# Tuning a nanobody against a Cellulomonas anti-sigma factor antagonist

Target sequence: MPDVGGVGHTHPMDGRRGSQGRLDVHAEGPVLRVVLVGAVDLVVRERDAPALWRALEAPAVRDVEVDASGVTFLDSMGLSVLVRLARDAAERGVALRMAAVSPRVADLLEQTGVGDWMATLADAR

Starting nanobody: QLQLVESGGGLVQAGGSMRLSCAASRNIDLFEVGWHRQAPGKQRELVAKILMKVIDYADSVKGRFTISRDNTKNTVYLQMNSLKVEDTAVYYCAALSLDTAEEYWGQGTQVTVSS

The site on the Cellulomonas anti-sigma factor antagonist is helical and includes Arg45, a stretch from Ser76 to Arg87, and another from Leu108 to Trp117. All three of the nanobody's binding loops (CDRs) reach it. Numbering is sequential along each chain and follows no antibody scheme.

All structures and outcomes here are computed, and nothing has been measured. Each nanobody mutant is built on and compared with the incumbent, the best design so far.

## 1. Leu98Gly

In CDR3, Leu98 rests against target Ser76, Ser80 and Val83, and its backbone hydrogen-bonds to Arg45. Glycine is predicted to weaken binding severely, so the starting design stays. No reliable bound arrangement emerges, probably because the mutation removes a hydrophobic anchor and loosens the loop.

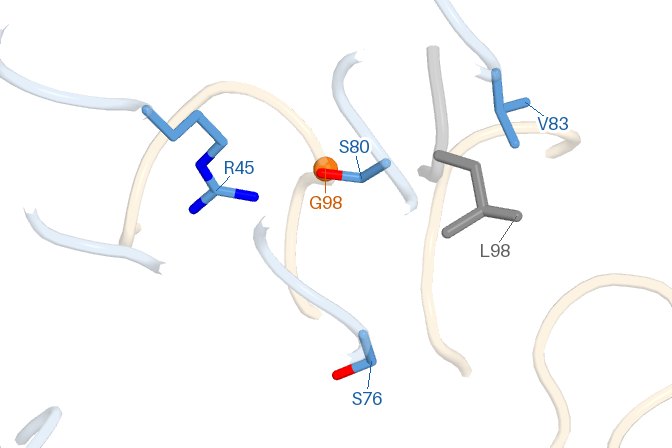
Leu98Gly, with the old side chain gray, the new residue orange, and target Arg45, Ser76, Ser80 and Val83 blue. In every panel, a dashed line is a polar contact in that particular model; the text goes by what most predictions agree on, which may be fewer bonds.

## 2. Leu30Trp, Glu32Gln and Leu96Glu

In CDR1, Leu30 touches target Trp117 and Glu32 hydrogen-bonds to target Ser76, while CDR3's Leu96 meets target Met77. The combination is predicted to be harmful and is dropped. The nanobody cannot be placed with confidence. A charge beside the methionine could be costly, but no single mutation can be blamed.

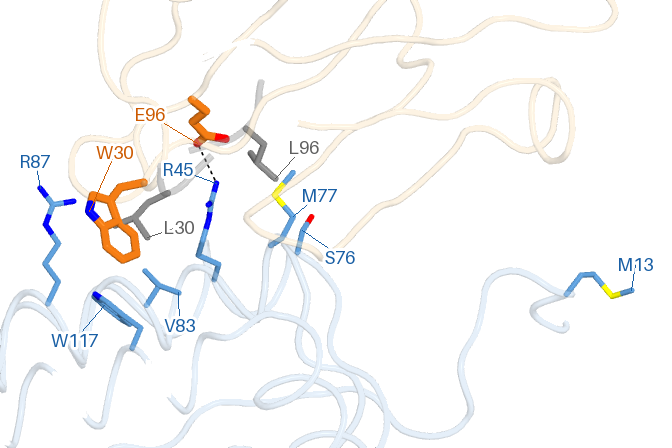
Leu30Trp and Leu96Glu, with target residues including Ser76, Met77 and Trp117.

## 3. Val54Leu

Val54 in CDR2 lies against target Gln111 and Thr112. With leucine the modelled interface improves, and this mutant becomes the incumbent. Leu54 keeps both partners, but the nanobody shifts and its Lys53 gains a backbone-to-backbone hydrogen bond with target Thr112. The benefit may come from reseating the loop.

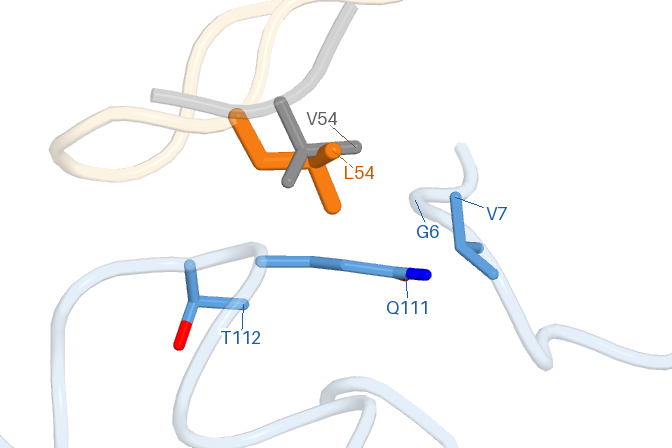
Val54Leu beside target Gln111 and Thr112.

## 4. Leu30Phe

Leu30 now contacts target Val83 as well as Trp117. Phenylalanine is predicted to diminish binding, so leucine stays. The ring keeps those neighbors and adds target Arg87, but the nanobody's Leu54 loses target Gln111. Extra bulk here may disturb the fit elsewhere.

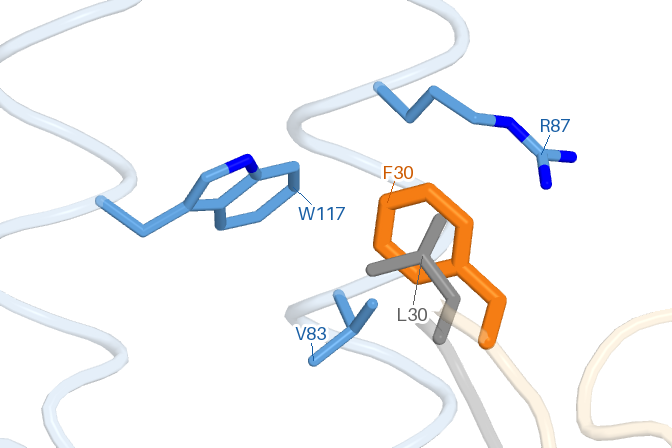
Leu30Phe with target Val83, Arg87 and Trp117.

## 5. Leu98Lys, Ala101Glu and Glu103Asp

In CDR3, Leu98 contacts target Arg45, Ser80 and Val83, Ala101 sits against target Arg45 and Met77, and Glu103 grazes the target's N-terminus. Together the mutations are predicted to destabilize the complex greatly, and none is kept. There is no dependable pose to inspect, though putting charges at two packed, nonpolar positions is a plausible cause.

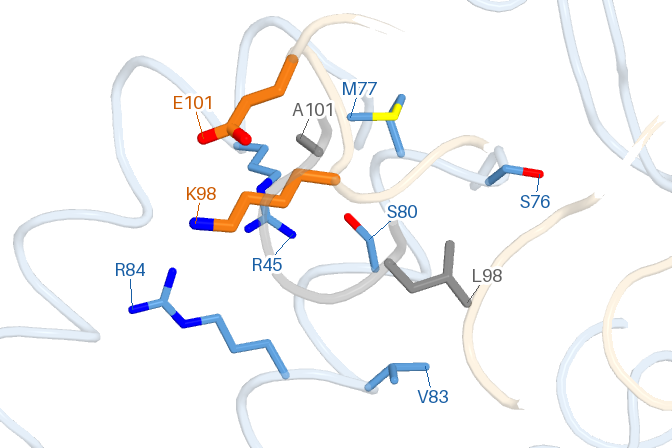
Leu98Lys and Ala101Glu, with target Arg45, Met77, Ser80 and Val83.

## 6. Met52Gly

Met52 in CDR2 leans on target Val114 and Trp117. Removing its side chain is predicted to strengthen binding greatly, giving a new incumbent. Gly52 only brushes target Gln111 and Thr112, but the nanobody shifts. Its Lys53 backbone now pairs with that of target Gln111 instead of Thr112, its Leu98 gains target Ser76, and its Leu30 leaves target Val83. Glycine's small size or backbone freedom probably lets the loop settle better.

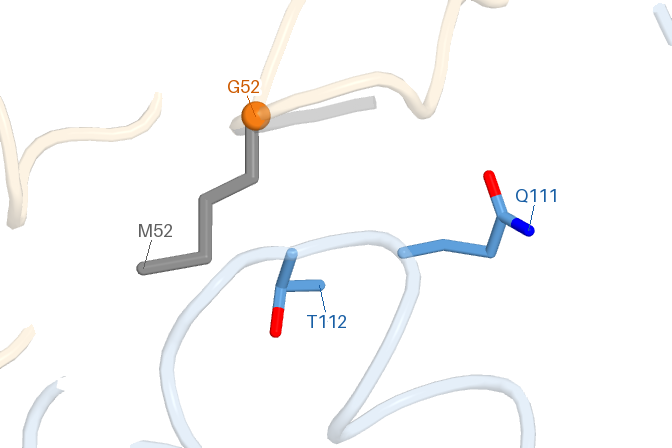
Met52Gly near target Gln111 and Thr112.

## 7. Asp56Asn

CDR2's Asp56 sits near another negative charge, target Asp3. Neutralizing it is predicted to leave binding about the same, and the incumbent stands. Asn56 finds no lasting partner, and the nanobody's Leu54 loses target Gln111. The repulsion may be minor, or its relief offset by that loss.

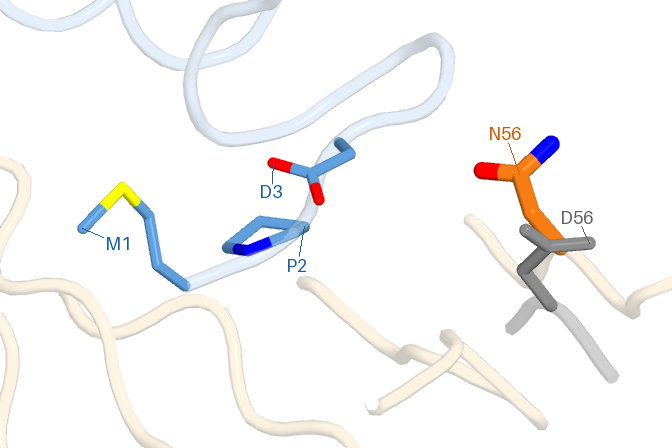
Asp56Asn with target Met1, Pro2 and Asp3.

## 8. Lys53Arg

Lys53 hydrogen-bonds to target Gln111, backbone to backbone. Arginine is predicted to be harmless but brings no clear gain, so it is not adopted. The same bond persists, as expected for a contact that does not use the side chain.

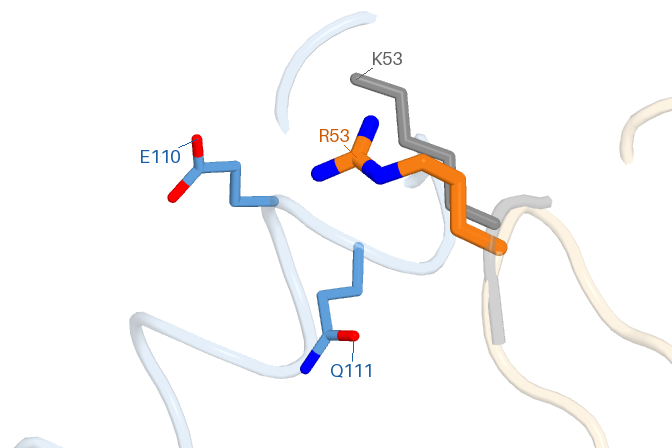
Lys53Arg beside target Glu110 and Gln111.

## 9. Gly52Tyr

Gly52 makes only glancing contact with target Gln111 and Thr112. The modelled interface deteriorates sharply with tyrosine, and glycine stays. The ring reaches target Thr112, Gly113 and Val114, but the pose moves: nanobody Lys53 loses its backbone bond, Leu54 its packing with target Gln111, and Asp99 its packing with target Arg87. Like methionine, tyrosine seems to obstruct the preferred seating.

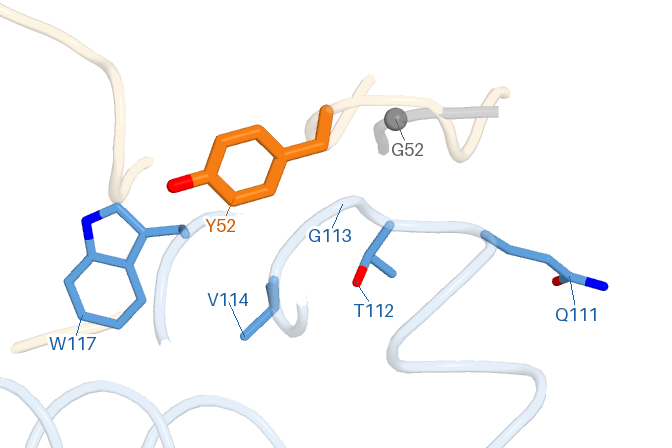
Gly52Tyr with target Thr112, Gly113 and Val114.

## 10. Leu51Gln

Leu51 in CDR2 presses against target Thr112. Glutamine is predicted to be very harmful and is rejected. It keeps the contact and even adds a hydrogen bond to that threonine's backbone. The bond probably cannot repay the cost of taking a polar amide out of water.

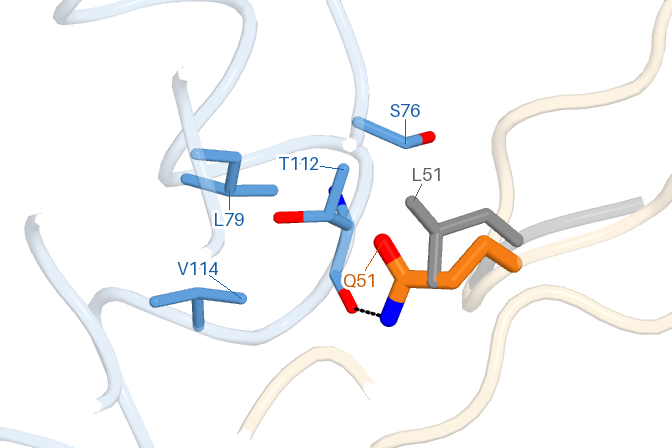
Leu51Gln among target Ser76, Leu79, Thr112 and Val114.

## 11. Lys53Arg, Leu54Val and Asp99Leu

Lys53 bonds to the backbone of target Gln111, Leu54 touches target Gln111 and Thr112, and CDR3's Asp99 forms a salt bridge with target Arg87. The trio is predicted to boost binding, and all three mutations carry forward.

Arg53 adds packing and a further hydrogen bond to target Gln111, while Val54 keeps the same partners. Leu99 trades the salt bridge for packing against target Val83, Arg87 and Trp117, and neighboring Leu98 gains target Ser80. Covering that largely nonpolar patch is a plausible explanation, but Asp99Leu is not tested alone, so the credit belongs to the set.

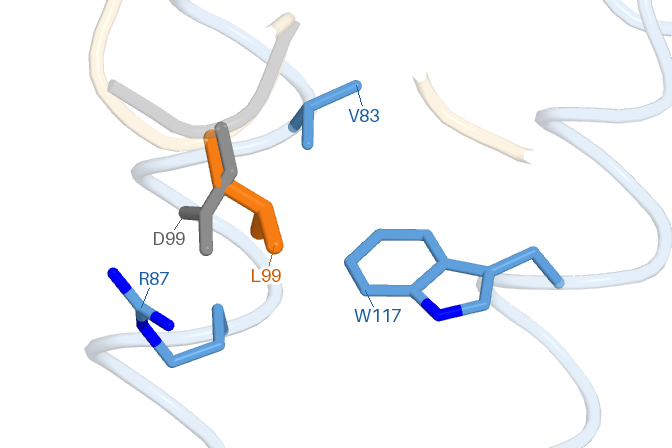
Asp99Leu with target Val83, Arg87 and Trp117.

## 12. Leu98His

Leu98 now nestles among target Ser76, Leu79, Ser80 and Val83. Histidine is predicted to weaken binding drastically, so leucine remains. The binding mode becomes uncertain. A flat, polar ring presumably fits poorly in a spot that suits a branched hydrocarbon.

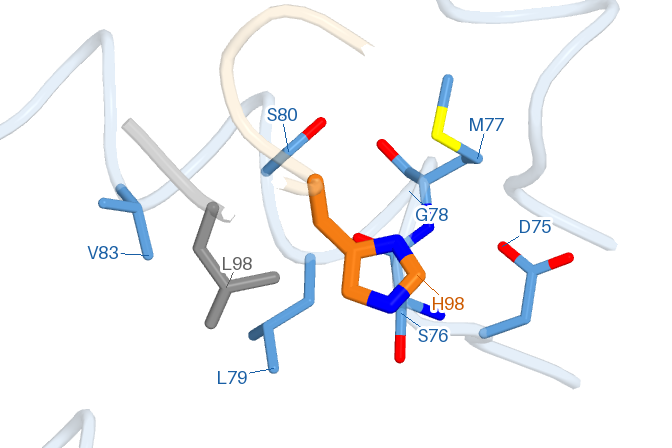
Leu98His with target Ser76, Leu79, Ser80 and Val83.

## 13. Leu96Phe

Leu96 contacts target Met77. Predicted binding is essentially unchanged with phenylalanine, and the incumbent holds. The ring also reaches target Ser76 and Ser80, but the nanobody shifts and its Ala101 loses target Met77, so gains and losses may cancel.

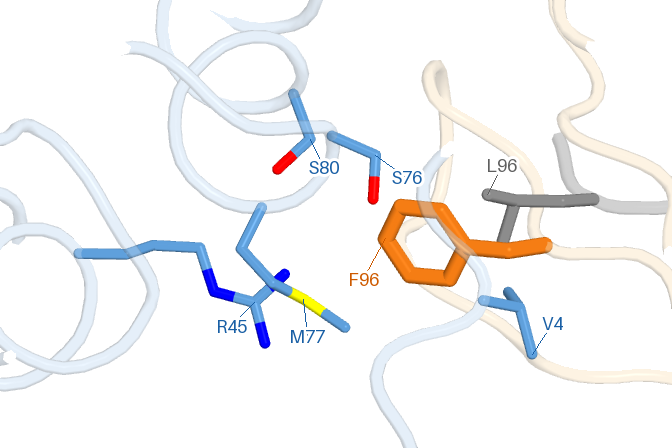
Leu96Phe beside target Ser76, Met77 and Ser80.

## 14. Leu30Asn

Leu30 lies against target Trp117. Asparagine is predicted to destabilize the complex markedly and is discarded. It still touches the tryptophan, so the contacts alone do not explain the drop. A polar amide is probably a poor substitute for leucine against the indole ring.

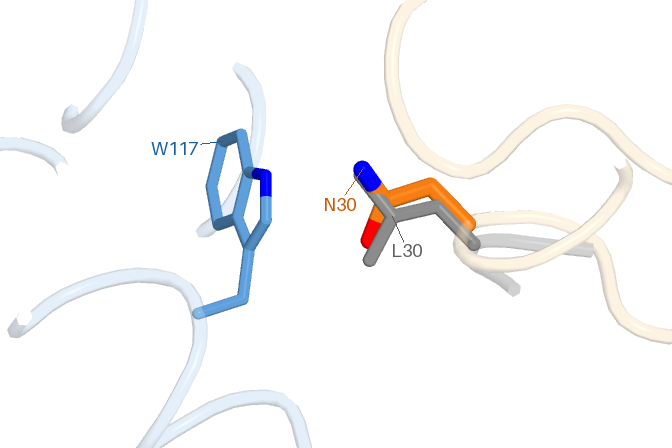
Leu30Asn next to target Trp117.

## 15. Leu99Glu, Ala101Gly and Glu102Arg

Leu99 covers target Val83, Arg87 and Trp117, Ala101 meets target Arg45 and Met77, and CDR3's Glu102 has no consistent partner. This mutant is predicted to diminish binding and is set aside. Glu99 gains a backbone hydrogen bond to target Arg87 but loses Trp117. Gly101 merely skims target Arg45, and Arg102 remains unengaged. Lost nonpolar packing is the likely cost, though the mutations cannot be separated.

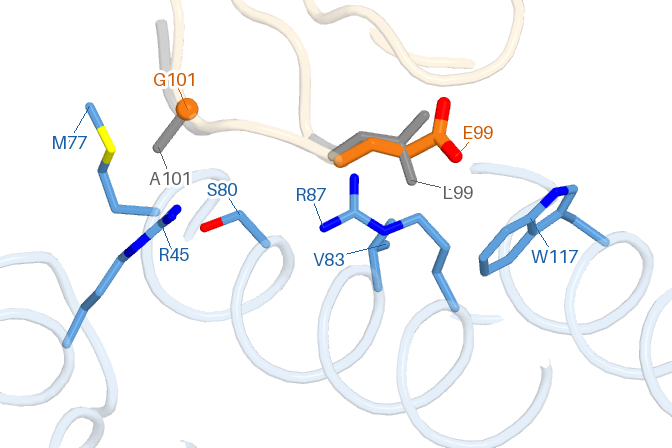
Leu99Glu and Ala101Gly, with target Arg45, Met77, Arg87 and Trp117.

## 16. Thr100Ile

Thr100 in CDR3 hardly reaches target Arg45. Isoleucine is predicted to be neutral, so threonine stays. The contact remains marginal, suggesting that this side chain contributes little.

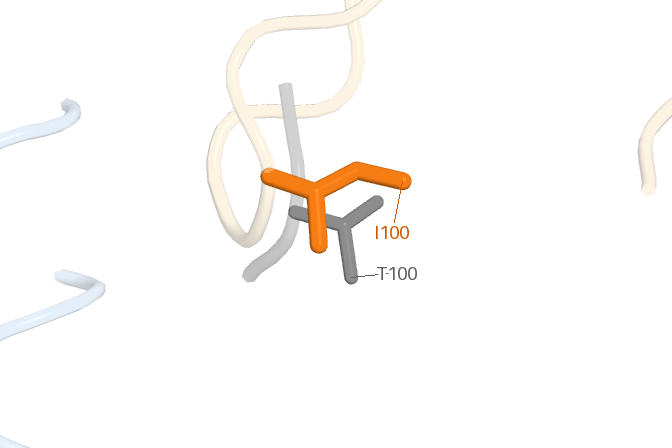
Thr100Ile, with no target residue near enough to draw.

## 17. Glu32Leu, Leu51His and Leu99Trp

Glu32 hydrogen-bonds to target Ser76, Leu51 touches target Thr112, and Leu99 sits on target Val83, Arg87 and Trp117. The modelled interface deteriorates badly, leaving the incumbent in place. No convincing pose remains. A lost hydrogen bond, polarity at position 51 or crowding at 99 could each contribute.

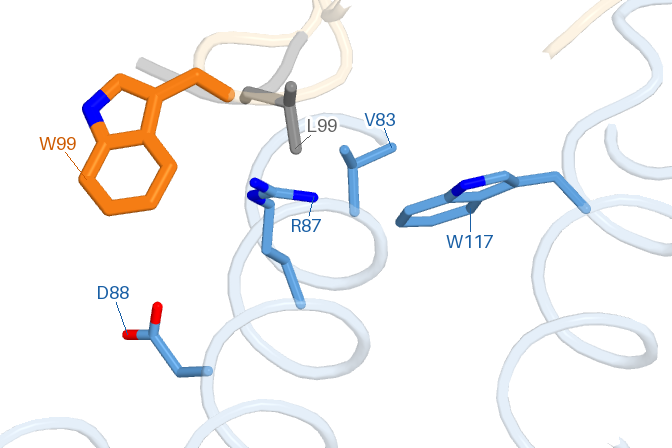
Leu99Trp with target Val83, Arg87, Asp88 and Trp117.

## 18. Leu30His, Arg53Lys and Leu96Trp

Leu30, Arg53 and Leu96 engage target Trp117, Gln111 and Met77, respectively. Changing all three is predicted to be highly harmful, and none is kept. The nanobody docks differently: His30 moves to target Thr112 and Gly113, Trp96 meets target Val4, Gly5, Gly6 and Ser76, and Lys53 stays with target Gln111. The new contacts apparently cannot replace the original hydrophobic ones.

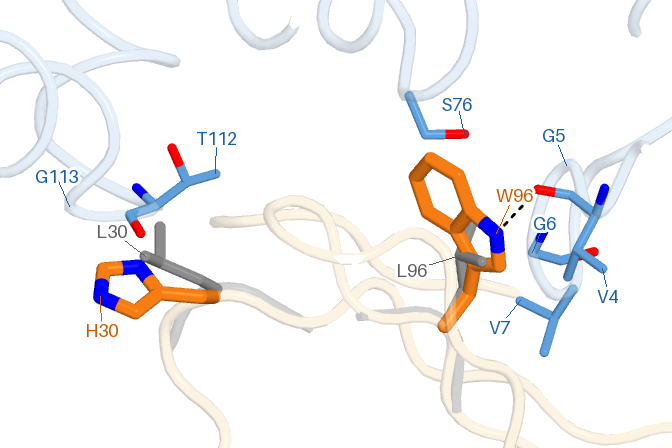
Leu96Trp and Leu30His, with target Val4, Ser76, Thr112 and Gly113.

## What this target wants from a binder

The best design overall is mutant 11: QLQLVESGGGLVQAGGSMRLSCAASRNIDLFEVGWHRQAPGKQRELVAKILGRVIDYADSVKGRFTISRDNTKNTVYLQMNSLKVEDTAVYYCAALSLLTAEEYWGQGTQVTVSS

It differs from the start by Met52Gly, Lys53Arg and Asp99Leu, and is predicted to bind far better, with a confidently modelled interface.

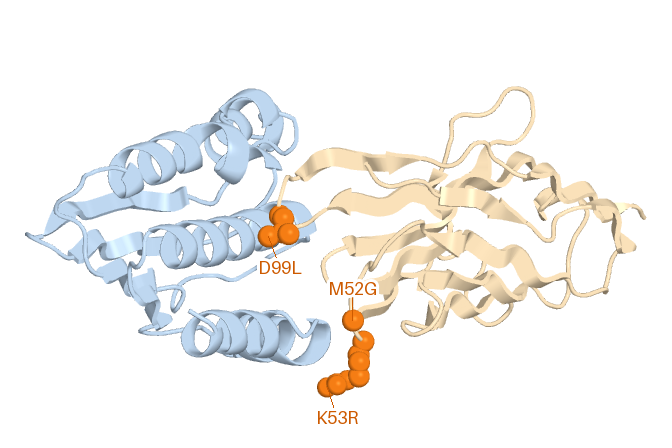
The final complex, with the target pale blue, the nanobody pale orange and side chains that differ from the start as orange spheres.

The predictions favor medium-sized hydrophobic side chains at the core: Leu98 against target Ser76, Leu79, Ser80 and Val83, Leu30 and Leu99 on target Trp117, and Leu51 on target Thr112. Beside target Met77, nanobody position 96 accepts leucine or phenylalanine. The nanobody's Ala101 and its Glu32, which bonds to target Ser76, are retained, though neither is varied alone.

In CDR2, the predictions favor glycine at 52, with lysine or arginine at 53 pairing its backbone with target Gln111, and valine or leucine at 54. They disfavor bulk at 52, phenylalanine at 30, polar replacements at 30, 51 and 98, and removing the side chain at 98. Extra contacts do not reliably help, especially when they disturb how the loops sit.